User: What chemical problem does this site on the high-potential iron-sulfur protein from Rhodovibrio pose for a nanobody?

The target: MSRRGFFGRAFATGAVALGAAKILSSREAHAQKAPKQAVQYQENPKGDQHCANCQFWIAPEGGSEMGQCQIVQGEISPDAWCNLWAKA

The starting binder: EVQLVESGGGLVQAGGSLRLSCAASGFDVDRNLVTWYRQAPGKEREWVAAIDFGGTTSYADSVKGRFTISRDNSKNTVYLQMNSLKPEDTAVYYCNVILLFRGRPPESYWGQGTQVTVSS

Modelled complex:
Amino acid sequence: MSRRGFFGRAFATGAVALGAAKILSSREAHAQKAPKQAVQYQENPKGDQHCANCQFWIAPEGGSEMGQCQIVQGEISPDAWCNLWAKA
Amino acid sequence: EVQLVESGGGLVQAGGSLRLSCAASGFDVDRNLVTWYRQAPGKEREWVAAIDFGGTTSYADSVKGRFTISRDNSKNTVYLQMNSLKPEDTAVYYCNVILLFRGRPPESYWGQGTQVTVSS
């Protein structure tokens, strides 16, 4: 049962009183991606900045024009932009 | 160690207000994507609000105009001010961080959540 997404307080009953209480923030095996609205995604560049020159860009395979982003959900245009843009 | 601890939830009547806090450690709230989500019973977790590096905010349509996300960098804490609460806002509220690194994949962390219950 190594894949529980539980919060530690629910399973702390019966713990030995000698230990410090711990609070665990769960870490996902794959990063949770944000919806486009959360990052002010736009279909056009912002000045010289766009997804294809961003460090988080994932280039499409096979001749597809649309790629992916390490942070943002969905299909990503190489000419788009979001407010987390960082130079590659 | 990355930690996010939500607080400020409770029982409130419709039309009321609550302020949630997300106290962060192990990362800076002004250098990473910090976001509020919520999950009502029997529903999928849904996005509520986000604040970016420069302090620009965004909101889900269902809360726009009623909720305000903000942060206090000196306390490394992100807030969600919730006004004009409705029974539909009843949920466990979670803060989330996506940590951004040069040269390796981002990582995501969640707090344990705080219950908000809005009575009609």
């Amino acid at each position: 049962m190594s894949r529980r997404g539980f919060f530690g307080r629910a399973f702390a009953t019966g713990a030995v009183a000698l230990g410090a209480a711990k609070i665990l923030s769960s870490r996902e095996a794959h990063a949770q991606k944000a919806p486009k609205q959360a990052v002010q995604y736009q279909e056009n560049p912002k000045g010289d900045q766009h997804c294809a020159n961003c460090q988080f860009w994932i280039a499409p395979e096979g001749g597809s024009e649309m790629g992916q982003c390490q942070i943002v959900q969905g299909e990503i245009s190489p000419d788009a932009w979001c407010n987390l843009w960082a130079k590659a | 160690e990355v930690q996010l601890v939500e607080s400020g939830g409770g029982l409130v009547q419709a039309g009321g207000s609550l302020r949630l806090s997300c106290a962060a450690s192990g990362f800076d709230v002004d250098r990473n994507l910090v976001t509020w989500y919520r999950q009502a019973p029997g529903k999928e977790r849904e996005w509520v609000a986000a604040i970016d590096f420069g302090g620009t905010t965004s909101y889900a349509d269902s809360v726009k105009g009623r909720f305000t996300i903000s942060r206090d960098n000196s306390k490394n804490t992100v807030y969600l001010q919730m006004n004009s609460l409705k029974p539909e806002d009843t949920a466990v509220y979670y803060c989330n961080v996506i940590l951004l690194f040069r040269g390796r994949p981002p990582e995501s962390y969640w707090g344990q959540g705080t219950q908000v219950t809005v009575s009609s």

Expert: The site is mostly loops, mixing polar side chains and exposed backbone with hydrophobic residues. A binder must cover the greasy parts while replacing the hydrogen bonds that polar groups make with water. Every structure and effect here is computed, not measured. Numbering runs sequentially along each chain, not by an antibody scheme.

User: How does S to Q at position 58, in the binder's CDR2, alter recognition?

Expert: Predicted recognition is about the same. S58 only grazes the target's Q37, A38 and Q40, while the longer glutamine rests against Q40. The pose shifts and binder D52 stops packing on target N83, possibly offsetting that gain.

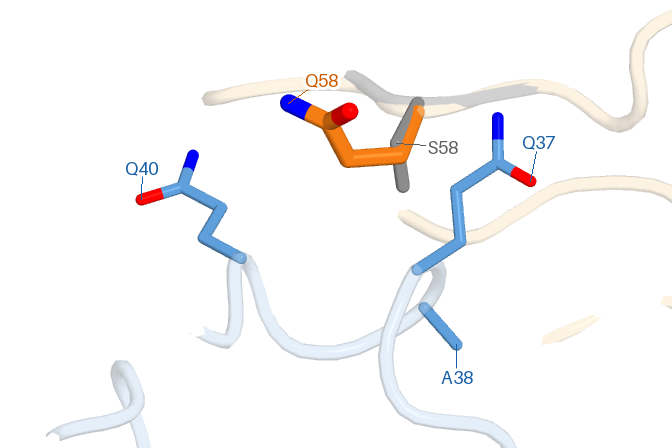
S to Q at position 58 near target Q37, A38 and Q40, with the old side chain gray, the new one orange and target residues blue. Throughout, dashed lines are the polar contacts of just the one model drawn; the text goes by what most predictions agree on, which may be fewer bonds.

User: Tell me what R to A at position 104, in CDR3, does to affinity.

Expert: It leaves predicted affinity about level. The arginine has no stable contact to lose, and the alanine, in a shifted pose, merely brushes target Q55, F56 and Q70.

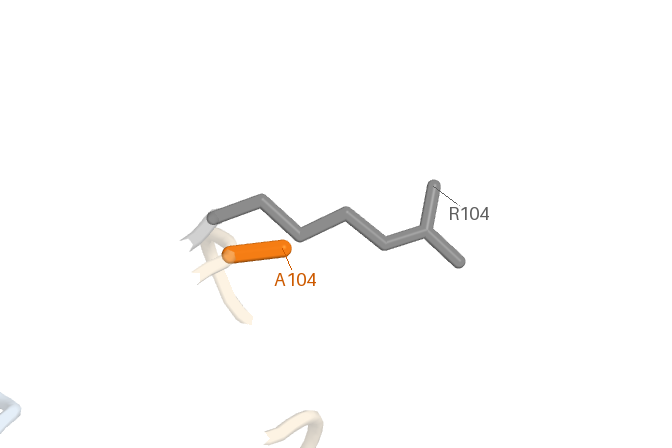
R to A at position 104, with no target residue close enough to draw.

User: With E to L at position 107, also in CDR3, does the binder become less sticky?

Expert: No, it is modelled as about equally sticky. Neither side chain holds a target contact, so leucine presumably has nothing to bury against. Framework Y37 picks up packing on target Q32, without evident benefit.

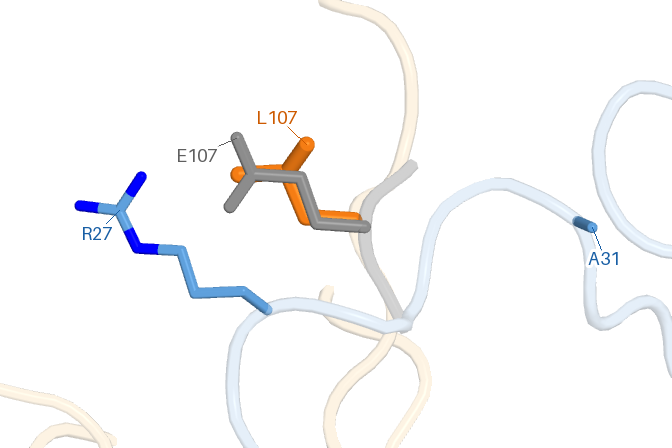
E to L at position 107, with target R27 and A31.

User: I only have budget for variants that improve binding. Does combining S to Q at position 58 with R to A at position 104 qualify?

Expert: It doesn't; predicted binding is flat. Q58 again meets target Q40, binder D52 again loses its packing on N83, and A104 makes no lasting contact.

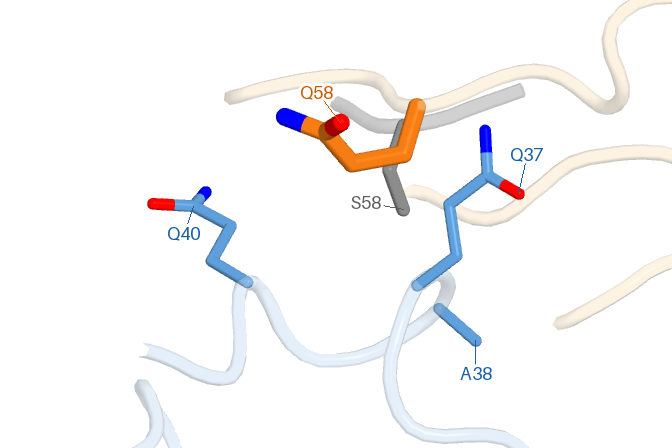
S to Q at position 58 in the double variant, with target Q37, A38 and Q40.

User: How does I to Y at position 98, in CDR3, affect recognition?

Expert: Predicted recognition hardly changes. Isoleucine lies against target I71, whereas tyrosine reaches A34 and hydrogen-bonds to the backbone of Q32. Binder Y59 loses its backbone bond to target Q37, so this looks like an even trade.

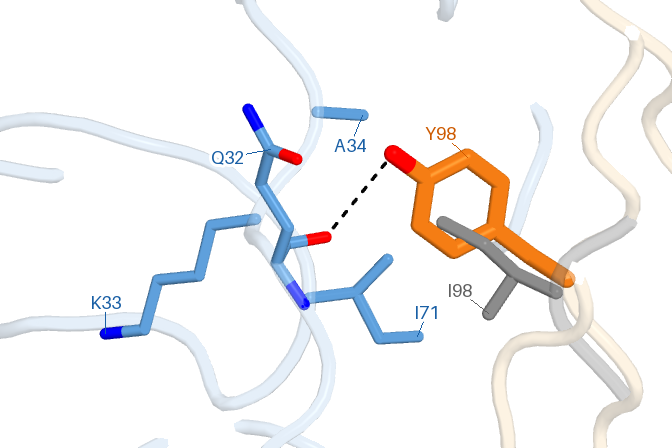
I to Y at position 98, with target Q32, K33, A34 and I71.

User: What do L to K at position 100 and E to Q at position 107, both in CDR3, do to affinity?

Expert: Expected affinity stays similar. L100 covers target F56 and I71. Lysine keeps F56, swaps I71 for L84 and bonds to the L84 backbone, its long carbon stem plausibly standing in for leucine. Position 107 still makes no stable contact. The pose moves, costing binder D52 its packing on N83 and framework W110 its packing on Q32.

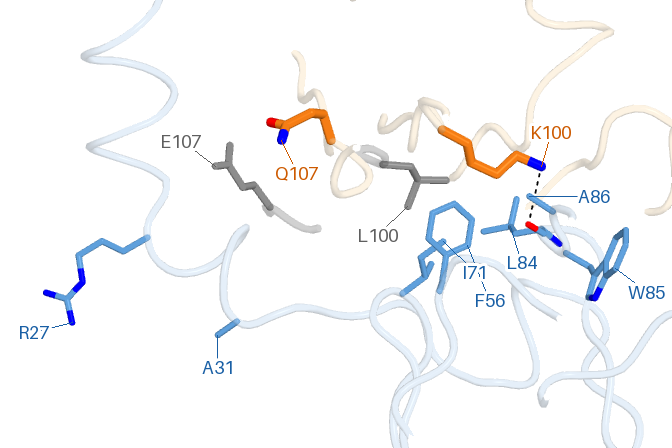
L to K at position 100 and E to Q at position 107, with target residues including R27, F56, I71 and L84.

User: Does L to D at position 100 make the binder less sticky?

Expert: Yes, it is predicted to be less sticky. Aspartate still touches target F56 and bonds to Q55, but gives up I71, and in the shifted pose binder F101 loses its backbone bond to Q55. Unlike lysine, aspartate probably holds its charge too close to this hydrophobic patch, with little carbon to cover it.

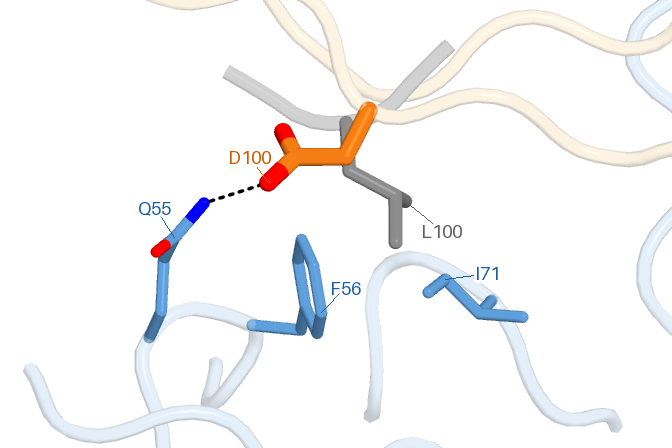
L to D at position 100, with target Q55, F56 and I71.

User: Does F to Y at position 101, in CDR3, earn a place in my budget?

Expert: No; computed binding is level. Both residues bond to target Q55 through their backbone, which needs no particular ring. New hydrogen bonds from binder R45 to target Q32, and from binder S108 to target H30, bring no clear gain.

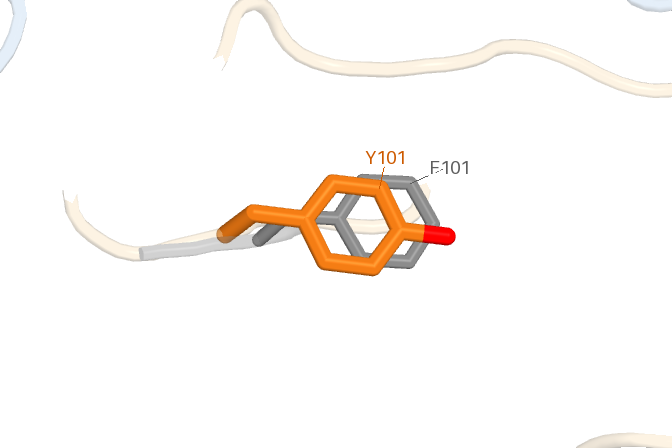
F to Y at position 101, with no target residue close enough to draw.

User: How does S to T at position 58 alter recognition?

Expert: Modelled recognition is essentially unchanged. Threonine replaces serine's glancing contacts with a hydrogen bond to the backbone of target A38, perhaps worth no more than the bond to water it displaces.

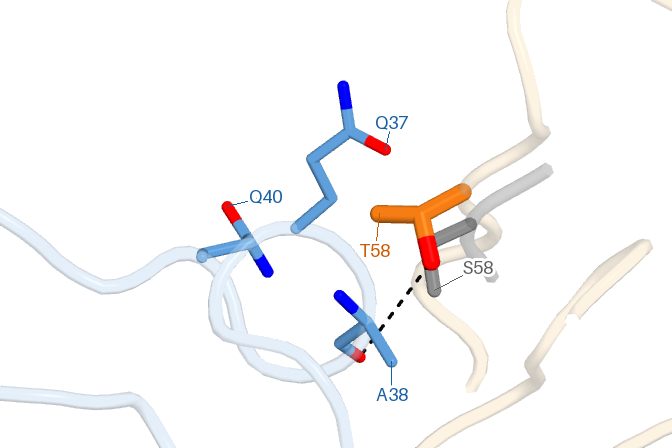
S to T at position 58, with target Q37, A38 and Q40.

User: Tell me what D to Q at position 52, in CDR2, plus E to Y at position 107 does to affinity.

Expert: The pair lowers predicted affinity. D52 packs against and bonds to target N83. Glutamine bonds to both its side chain and backbone and leans on L84, while Y107 just skims target E28. The pose shifts, but these contacts don't explain the loss. Position 107 tolerates other substitutions, so I suspect Q52, though neither mutation is isolated.

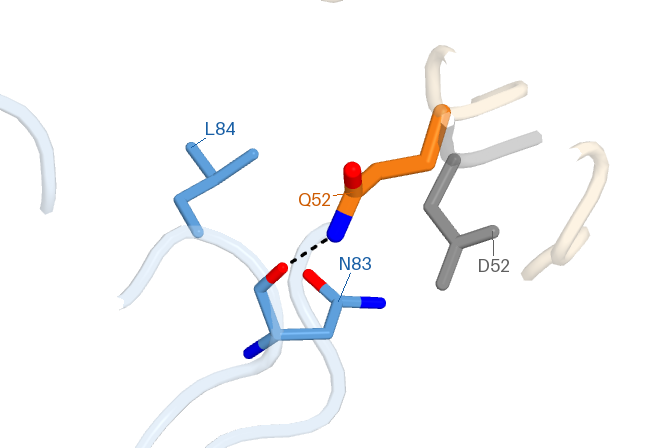
D to Q at position 52, with target N83 and L84.

User: With D to T at position 28, in CDR1, and F to Y at position 53, in CDR2, is the binder less sticky?

Expert: No, predicted stickiness is much the same. Position 28 has no firm contact either way. Tyrosine loses the packing of F53 on target L84, while binder Y37 gains contact with Q32. The starting design remains the running best.

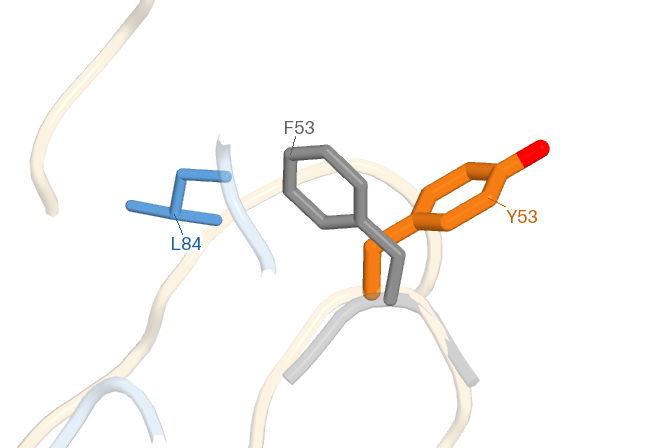
F to Y at position 53, with target L84.

User: Does G to K at position 54, in CDR2, together with S to Q at position 58 qualify for my budget?

Expert: It qualifies; predicted binding rises greatly, and this variant becomes the running best. Glycine has no steady contact, but lysine lies along target N83 and hydrogen-bonds to both its side chain and backbone. Q58 rests on A38 and Q40. Binder T56 also bonds to N83, I98 reaches K33, and D52 moves its packing from N83 to L84, which binder L33 releases.

Q58 alone is neutral, so lysine is the likely driver, its amine suiting the carbonyl oxygens of N83. It is not tried alone, however, and may need Q58. Both are carried forward.

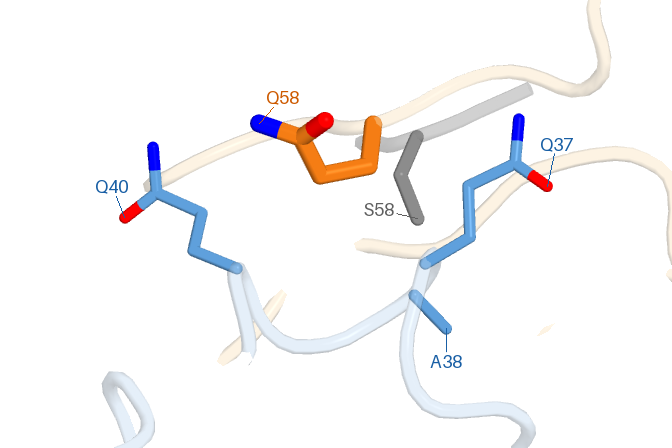
S to Q at position 58 in the variant with K54, with target Q37, A38 and Q40.

User: On that background, how does S to N at position 108, in CDR3, alter recognition?

Expert: Predicted recognition worsens. Serine lightly touches target H30 and Q32, while the larger asparagine presses on A29. Across the interface, binder K54 loses its bond to the N83 backbone, and D52 and F53 leave L84. Binder L33 regains L84 and D52 bonds to Q40, apparently without compensating. The extra bulk may unsettle the seating of CDR2.

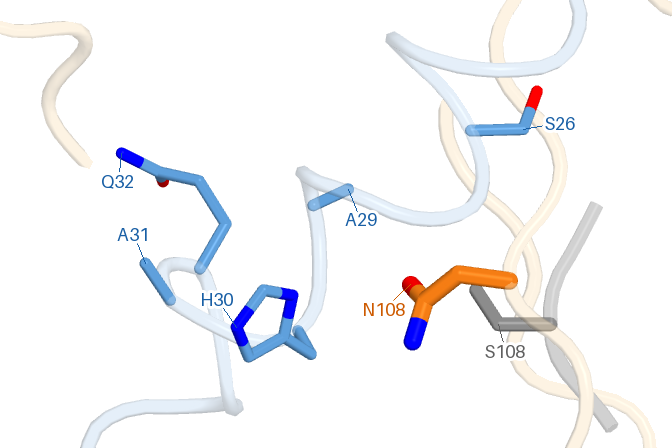
S to N at position 108, with target S26, A29, H30, A31 and Q32.

User: What does L to M at position 33, in CDR1, do to affinity?

Expert: It lowers expected affinity. Leucine only grazes target A34, V39 and L84, whereas methionine settles against V39 and L84. Yet binder A50 loses A38, and D52 and F53 lose L84. The longer chain may crowd out CDR2, outweighing new bonds from binder D52 to Q40 and from R102 to the A88 backbone.

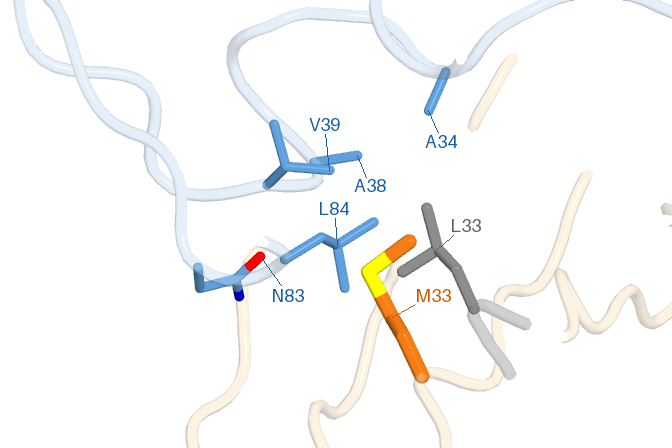
L to M at position 33, with target A34, A38, V39, N83 and L84.

User: Does F to Y at position 53 alone make the running best less sticky?

Expert: No, it is computed to be about as sticky. Here both rings lie against target L84, and the added hydroxyl finds no partner.

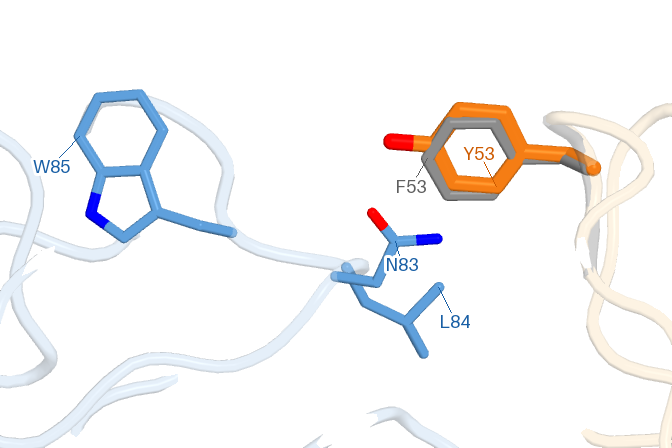
F to Y at position 53, with target N83, L84 and W85.

User: And does F to H at position 53 qualify as an improvement?

Expert: It does; predicted binding goes up, and the mutation is kept. Histidine maintains the contact with target L84, and binder Y109 gains packing on R27. A smaller, polar ring may fit better beside N83, but the contacts don't settle the reason.

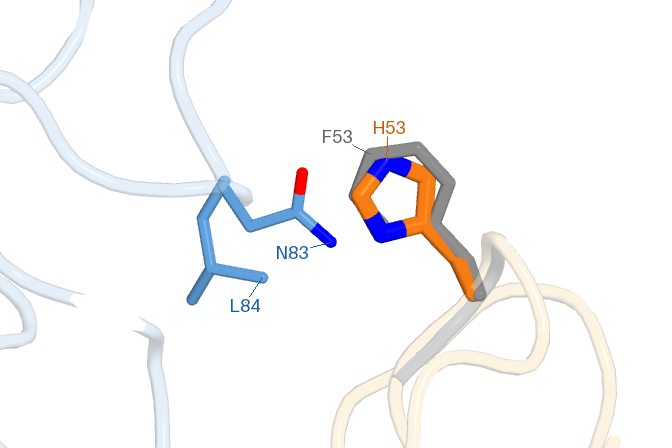
F to H at position 53, with target N83 and L84.

User: Which design is best overall?

Expert: The one with F to H at position 53, G to K at position 54 and S to Q at position 58. Its interface is confidently modelled, and its predicted binding is far better than the starting design's.

Its sequence: EVQLVESGGGLVQAGGSLRLSCAASGFDVDRNLVTWYRQAPGKEREWVAAIDHKGTTQYADSVKGRFTISRDNSKNTVYLQMNSLKPEDTAVYYCNVILLFRGRPPESYWGQGTQVTVSS

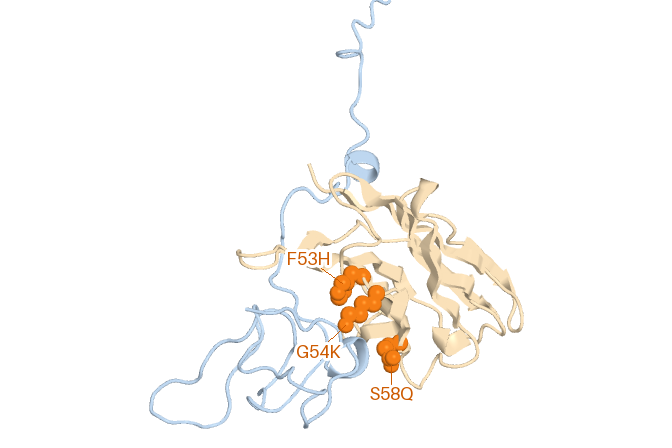
The final complex, with the target pale blue, the binder pale orange and the changed side chains as orange spheres.

User: So what does this target want from a binder?

Expert: The predictions favor hydrogen-bonding partners around target N83, supplied by binder D52, K54 and T56, with a compact histidine at position 53 against L84. Binder W47, A50 and Q58 cover the target's short helix around A38, and the backbone of Y59 bonds to Q37.

In CDR3 they favor carbon-rich side chains over target F56 and I71, as I98, L100 and P106 provide, while the F101 backbone and R102 bond to Q55. Binder Y109 meets target S26 and R27, and Y37 and W110 meet Q32. Positions 28, 104 and 107 seem to contribute little.

They disfavor aspartate at position 100, methionine at 33, asparagine at 108, and glutamine at 52 paired with tyrosine at 107. Each makes a new local contact yet lowers predicted binding, so judge a mutation by what happens across the whole interface.